# Refining a Nanobody Against a Pseudomonas gingeri DUF1934 Protein

The target, a DUF1934 domain-containing protein from Pseudomonas gingeri: MSDVKNSKYEKSAPKAEGIMHGVIENRFIVDEKNFRADSVFRDARGTRITGVMLEGGIRHSVSFTLGNEHLPPGEYEFPGDKIGNIYYMVVMPAFPELIYKAERAKLTIRENTSKPYISGDLIFDTETLDSFHYQVRINIFEITGED

The starting binder, a nanobody (VHH): EVQLQASGGGLVQAGGSLRLSCAASGRLSSNNIDAWFRQAPGKEREFVTAILVSDGSTSYTDSVKGRFTISRDNAKNTVYLEMNSLKPEDTAVYYCATIEFRPISPDAWIPLKMYWGQGTQVTVSS

The site combined strands and loops of the target. The binder's CDR3 paired backbone to backbone with the target strand at Glu97 and Ile99, then reached a target loop bearing Asp130 and Phe132. CDR1, CDR2 and part of the framework gathered around another target loop, the largely nonpolar stretch from Met92 to Pro96.

All structures and outcomes here came from computation, and none was measured in an experiment. Each candidate carried one substitution and was compared with the parent, the best design up to that point. Residues are numbered sequentially along each chain, without an antibody numbering scheme.

## 1. Asp107 to Gln

The binder's Asp107, in CDR3, made a backbone hydrogen bond with the target's Glu97. With Gln in its place, the target was predicted to be engaged less well than by the parent, which was kept.

The candidate could not be placed reliably on the target. Gln offers the same backbone groups, so the original bond did not explain the loss; the shorter, charged Asp may have helped shape the loop.

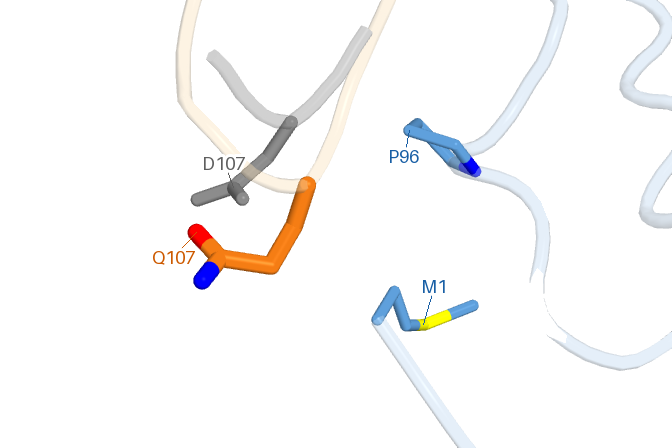
Asp107 to Gln near target Met1 and Pro96, with the old side chain in gray, the new one in orange and target residues in blue. Only one of the repeated predictions is pictured each time, with dashes for its possible hydrogen bonds; only those that persist from model to model count as bonds in the text.

## 2. Leu52 to Trp

Leu52 of the binder's CDR2 rested against the target's Phe95. Replacing it with Trp sharply lowered the predicted affinity, and Leu stayed.

No dependable binding arrangement emerged. The binder's Ala50 and Ser59 shared the same phenyl ring, so there was probably too little room for a bulky indole.

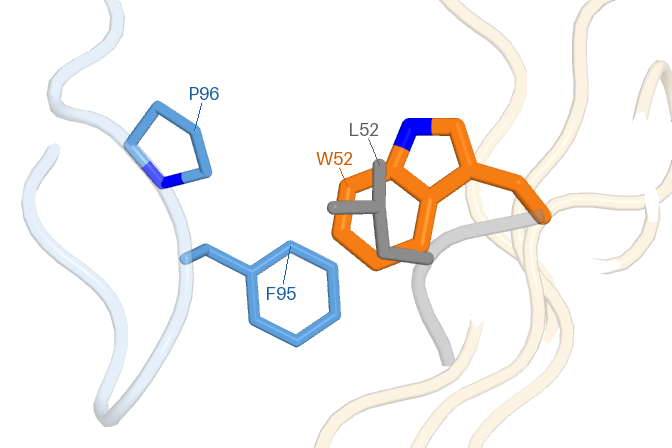
Leu52 to Trp beside target Phe95 and Pro96.

## 3. Pro111 to Lys

The binder's Pro111, in CDR3, lay against the target's Leu98, Tyr100 and Phe132. Edited to carry Lys here, the binder was expected to bind much less strongly, so the parent was retained.

The new contacts were uncertain. A compact, rigid ring plausibly suited this hydrophobic patch better than a long side chain whose charge is costly to bury.

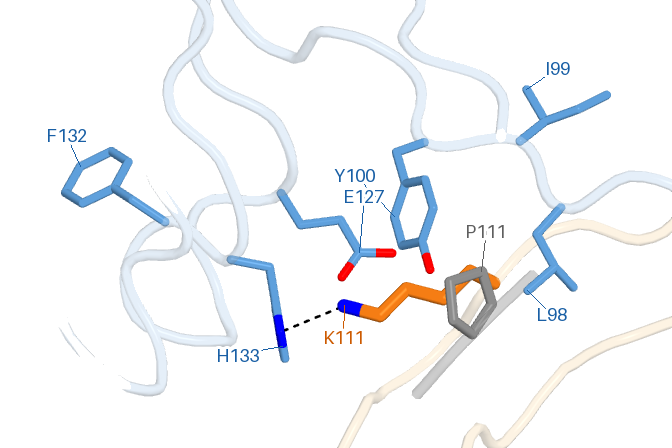
Pro111 to Lys among target residues including Leu98, Tyr100 and Phe132.

## 4. Pro103 to Ile

Pro103, earlier in the binder's CDR3, had no consistent contact with the target. According to the model, changing it to Ile likely diminished binding, and the substitution was dropped.

The candidate's placement was unresolved, and no lost contact at this position accounted for the result. Proline restricts the backbone, so it may have held CDR3 in a useful shape.

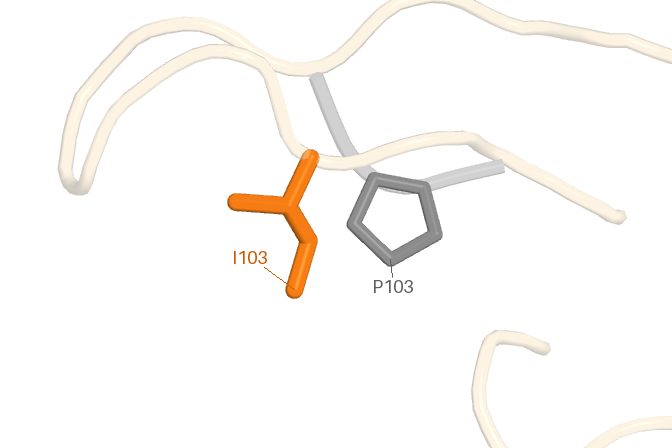
Pro103 to Ile, with no target residue close enough to be drawn.

## 5. Trp109 to Leu

The binder's Trp109, in CDR3, touched the target's Pro96 and Leu98 while its backbone hydrogen-bonded to that of target Glu97 and Ile99. Predicted binding by the Leu variant far surpassed that of the parent, and this candidate became the new parent.

Leu109 kept the same packing partners and backbone bonds, so no new contact explained the gain. One reading is that Leu covered the nonpolar surface comfortably, whereas the large indole strained the pairing between the chains.

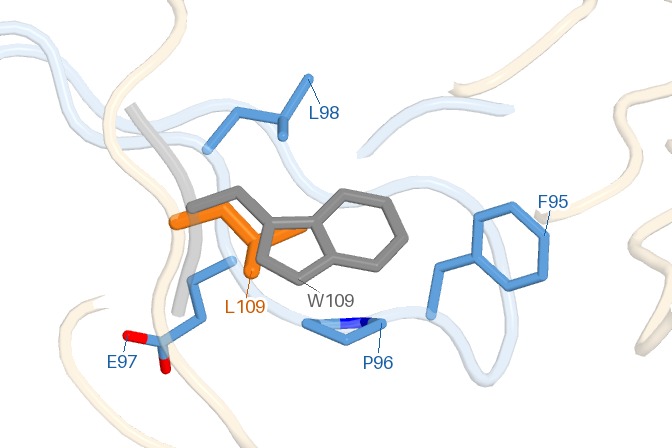
Trp109 to Leu alongside target Phe95, Pro96, Glu97 and Leu98.

## 6. Asn32 to Tyr

Asn32 of the binder's CDR1 made no lasting contact with the target. As for its replacement by Tyr, the modelled binder held the target more loosely, so Asn remained.

Tyr32 found no regular partner either, leaving the loss unexplained by contacts. The ring might have disturbed CDR1 next to the binder's Ile33, which did touch the target.

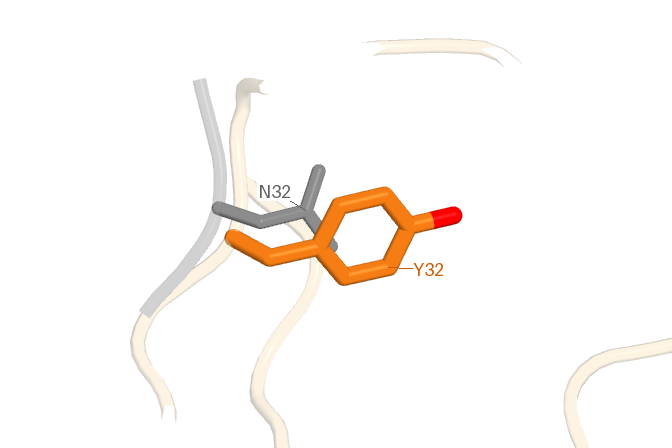
Asn32 to Tyr, with no target residue within drawing distance.

## 7. Lys113 to Ser

The binder's Lys113, in CDR3, leaned on the target's Asp130. With Ser in place, the target was predicted to be engaged about as well as by the parent, and the substitution was not carried forward.

Ser113 still touched target Asp130 and also formed a hydrogen bond to it. A new hydrogen bond need not bring a net gain, since it competes with water, and here it may have merely offset the loss of a favorable positive charge.

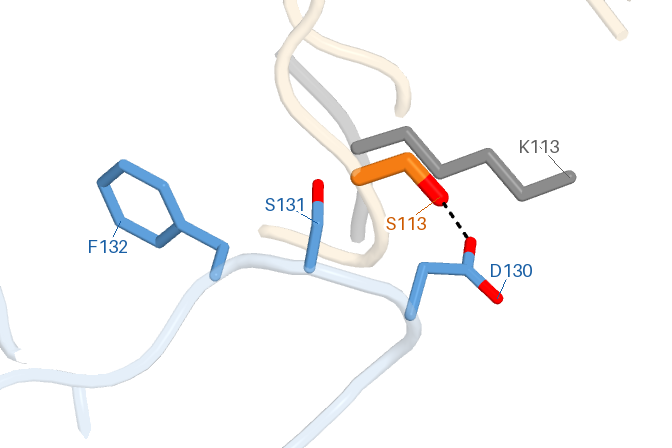
Lys113 to Ser next to target Asp130, Ser131 and Phe132.

## 8. Ile33 to Val

In the parent, Ile33 of CDR1 nestled against the target's Met92 and Phe95. Shortening it to Val cut the computed affinity steeply, and Ile was kept.

The model gave no trustworthy view of this complex. Val is only one carbon smaller, which suggested that the full reach of Ile was needed to fill the space against the target loop.

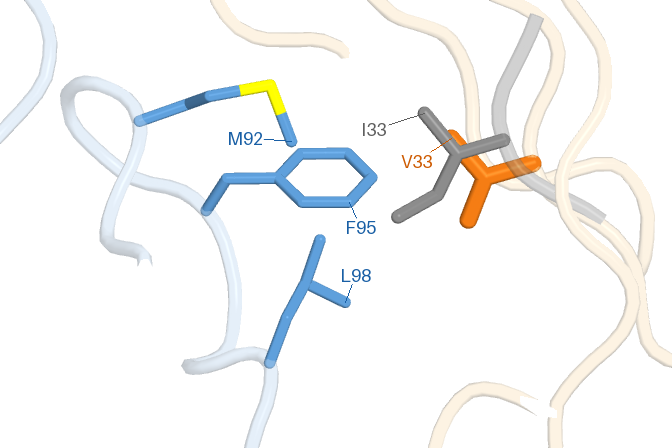
Ile33 to Val facing target Met92, Phe95 and Leu98.

## 9. Leu109 to Val

The binder's Leu109 contacted target Pro96 and Leu98 and shared backbone hydrogen bonds with target Glu97 and Ile99. When edited to Val, the binder was predicted to bind far less strongly, so the parent stood.

Val109 preserved all those contacts. Elsewhere, the binder's Arg45 met target Ile29, and the binder's Glu44 no longer sat near the like-charged target Glu55, but neither shift explained a loss. Val, shorter and branched next to the backbone, probably fitted the same surface less snugly.

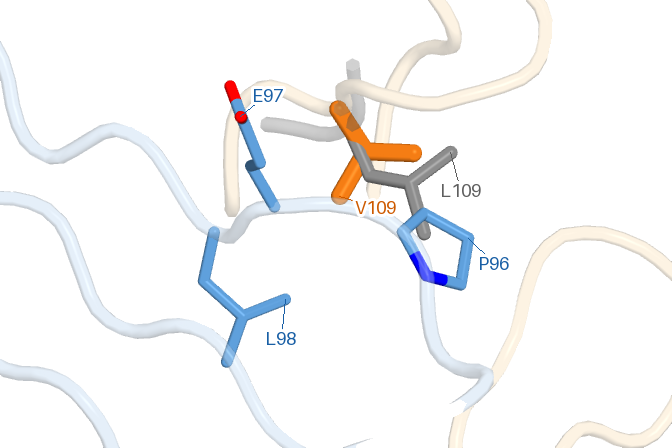
Leu109 to Val beside target Pro96, Glu97 and Leu98.

## 10. Leu112 to Phe

Leu112 of the binder's CDR3 only grazed the target loop from Leu129 to Phe132. The model indicated that Phe here likely weakened binding greatly, and the candidate was set aside.

Its position on the target was poorly defined. Although the original contact was light, the size and shape of Leu may have mattered for seating CDR3 beside that loop.

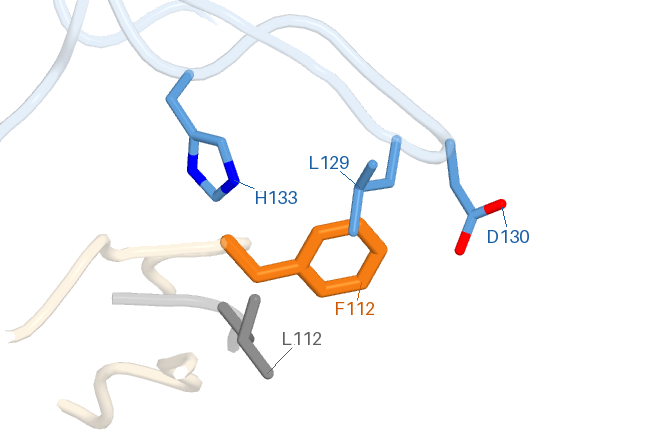
Leu112 to Phe near target Leu129, Asp130 and His133.

## 11. Pro111 to Phe

The parent's Pro111 sat against the target's Leu98, Ile99, Tyr100 and Phe132. Computed binding by the Phe variant trailed far behind that of the parent, which kept its proline.

No reliable contacts could be assigned. Since both Lys and the nonpolar Phe fared badly, hydrophobicity alone seemed insufficient; proline's small size or backbone constraint was the likelier requirement.

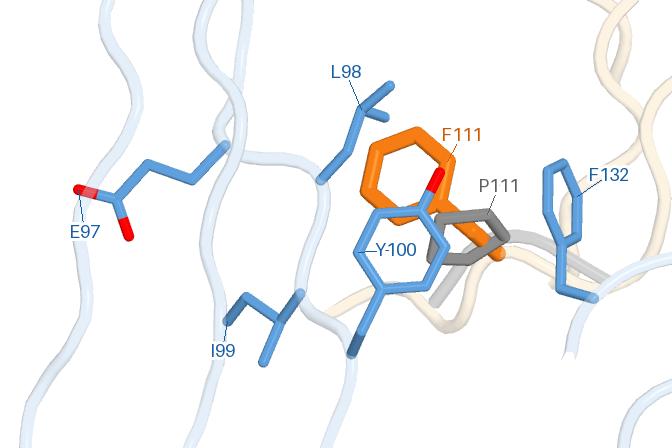
Pro111 to Phe, laid onto the parent's pose, with target Glu97, Leu98, Ile99, Tyr100 and Phe132.

## 12. Pro106 to Leu

The binder's Pro106, in CDR3, made only glancing contact with the target's Pro96. On changing it to Leu, the predicted grip on the target became much looser, and the parent was unchanged.

Leu106 brushed the same residue just as lightly, so the contacts offered no explanation. The proline may have set the loop's course into the segment that paired with the target strand.

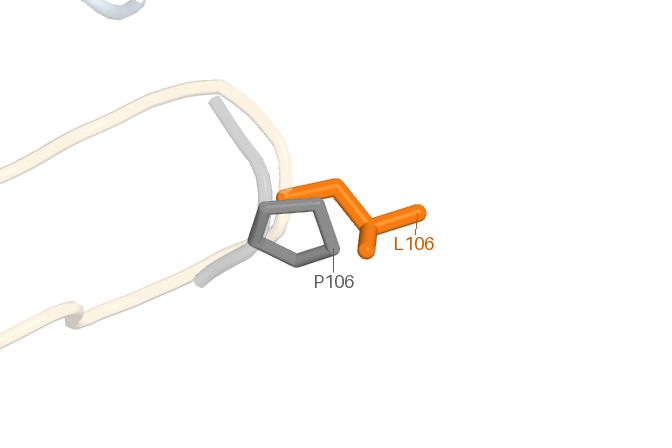
Pro106 to Leu, with no target residue near enough to appear.

## 13. Ser59 to Ile

Ser59 of the binder's CDR2 hydrogen-bonded to the backbone of target Pro93 and touched target Phe95. With Ile in place, the modelled engagement was far poorer than the parent's, so Ser was retained.

The candidate had no convincing placement. Ile lacks the hydroxyl for a side-chain hydrogen bond and adds bulk close to the target loop, and either could have been responsible.

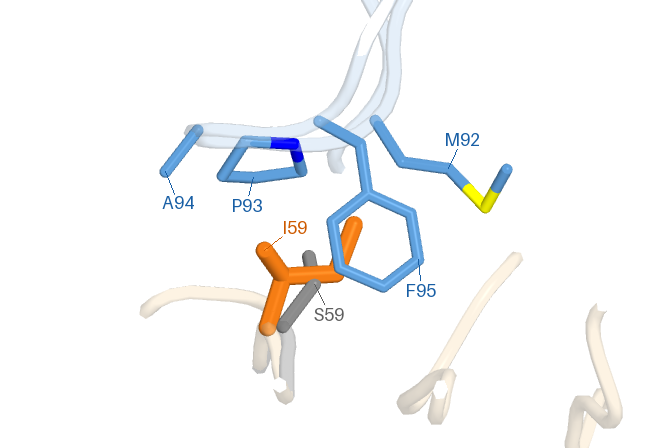
Ser59 to Ile, overlaid on the parent's pose, with target Met92, Pro93, Ala94 and Phe95.

## 14. Ser59 to Leu

The same binder serine, bonded to target Pro93 and resting on target Phe95, was next changed to Leu. This substitution greatly lowered the expected affinity and was discarded.

Again the complex was uncertain. Two differently branched hydrophobic side chains had given the same result, which pointed to a need for serine's hydroxyl, its smallness or both.

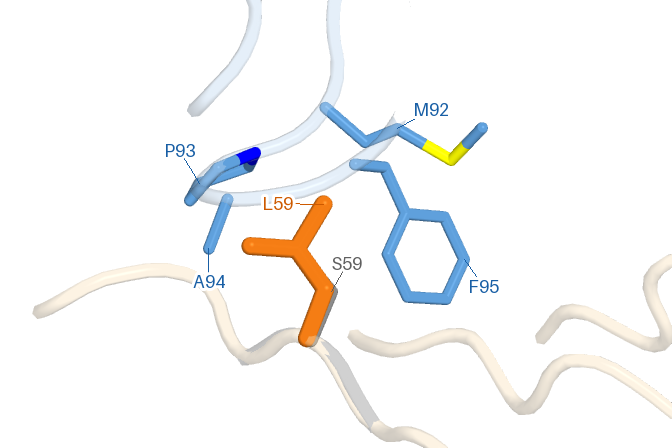
Ser59 to Leu, superimposed on the parent's pose, with target Met92 through Phe95.

## 15. Leu112 to Asn

The binder's Leu112 skimmed the target's Leu129, Asp130, Ser131 and Phe132. Given Asn at this position, the binder was predicted to attach much more weakly, and Leu stayed.

The model could not settle the candidate's contacts. Asn roughly resembles Leu in shape but is polar, while Phe is nonpolar but larger, so the position appeared to need both moderate size and hydrophobic character.

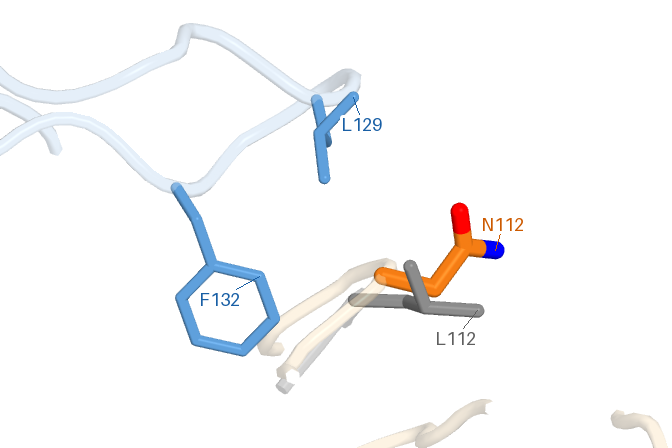
Leu112 to Asn near target Leu129 and Phe132.

## 16. Leu109 to Thr

The binder's Leu109 lay on target Pro96 and Leu98, its backbone paired with target Glu97 and Ile99. From what the model showed, Thr here likely diminished binding by a wide margin, so the parent was kept.

No well-defined complex resulted. Thr has the short, branched shape of Val plus a hydroxyl, probably a poor match for this nonpolar surface even though both residues generally favor strands.

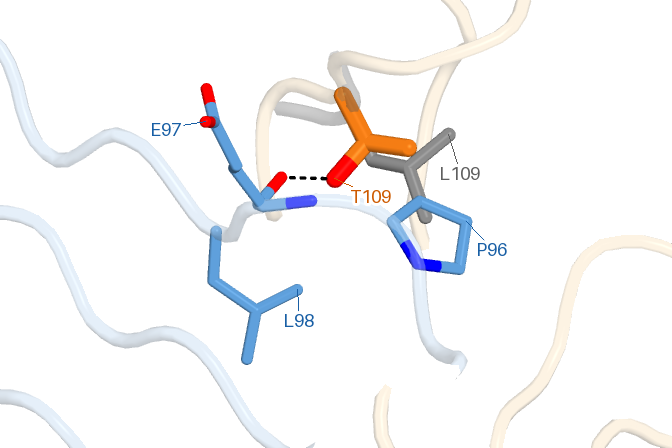
Leu109 to Thr alongside target Pro96, Glu97 and Leu98.

## 17. Ala108 to Leu

Ala108 of the binder's CDR3 scarcely reached the target's Pro96, Glu97 and Ile99. Predicted binding by the Leu variant surpassed that of the parent, and this candidate, carrying both Leu108 and Leu109, became the parent.

Leu108 packed against target Glu97 and Ile99. Nearby, the binder's Leu112 gained a backbone hydrogen bond with target Ser131, while its Pro111 lost contact with target Ile99. Side chains alternate sides along a strand, so Leu108 probably helped by covering the face opposite target Leu98, which Ala had left mostly bare.

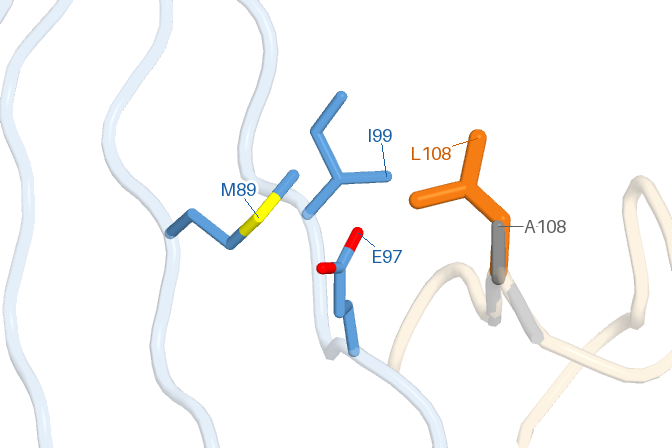
Ala108 to Leu with target Met89, Glu97 and Ile99.

## 18. Leu109 to Trp

Now next to Leu108, the binder's Leu109 still touched target Pro96 and Leu98 and paired with target Glu97 and Ile99. As for restoring the original Trp, the binder was computed to hold the target far more loosely, and Leu109 was retained.

Trp109 made the same contacts, but the backbone bond between binder Leu112 and target Ser131 disappeared. The indole may have displaced the following stretch of CDR3. The predicted preference for Leu over Trp thus held with either Ala or Leu at position 108.

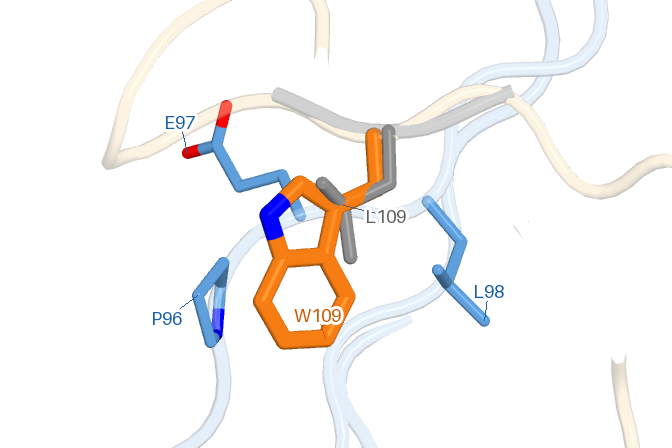
Leu109 to Trp next to target Pro96, Glu97 and Leu98.

## The resulting design and what the target favored

The best design overall was candidate 17: EVQLQASGGGLVQAGGSLRLSCAASGRLSSNNIDAWFRQAPGKEREFVTAILVSDGSTSYTDSVKGRFTISRDNAKNTVYLEMNSLKPEDTAVYYCATIEFRPISPDLLIPLKMYWGQGTQVTVSS

It combined Trp109 to Leu with Ala108 to Leu and was predicted to bind far better than the starting nanobody, through a confidently modelled interface.

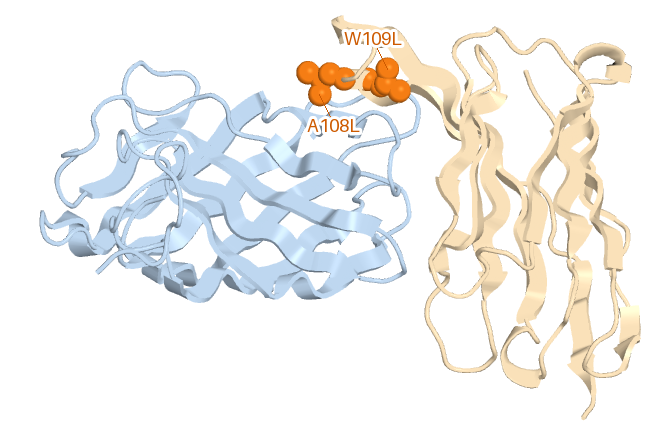
The whole final complex, with the target in pale blue, the binder in pale orange and the changed side chains, Leu108 and Leu109, as orange spheres.

The predictions favored a CDR3 whose backbone paired with target Glu97 and Ile99 through binder positions 107 and 109, then bonded to target Asp130 and Ser131 through position 112. Along that stretch of the binder, they preferred Asp to Gln at 107, Leu at 108, 109 and 112, and a compact Pro at 111 against target Leu98, Tyr100 and Phe132. Position 113 accepted Ser as well as Lys, which formed a salt bridge with target Asp130 in the final design.

The other anchor was the target loop around Met92 and Phe95. There the predictions favored the binder's aliphatic Ile33 and Leu52 and its small, hydrogen-bonding Ser59. The binder's Phe47 and Ala50 also lined this loop, and its Glu44 formed a salt bridge with target Lys33 while lying near target Glu55, but these positions were never varied.

The predictions disfavored large aromatics at binder positions 52, 109, 111 and 112, shortened side chains at 33 and 109, polar replacements at 109, 111 and 112, and bulky hydrophobic ones at 59. They also favored leaving the binder's Asn32, Pro103 and Pro106 alone despite their having little or no target contact, perhaps because they shaped the loops that carried the interface.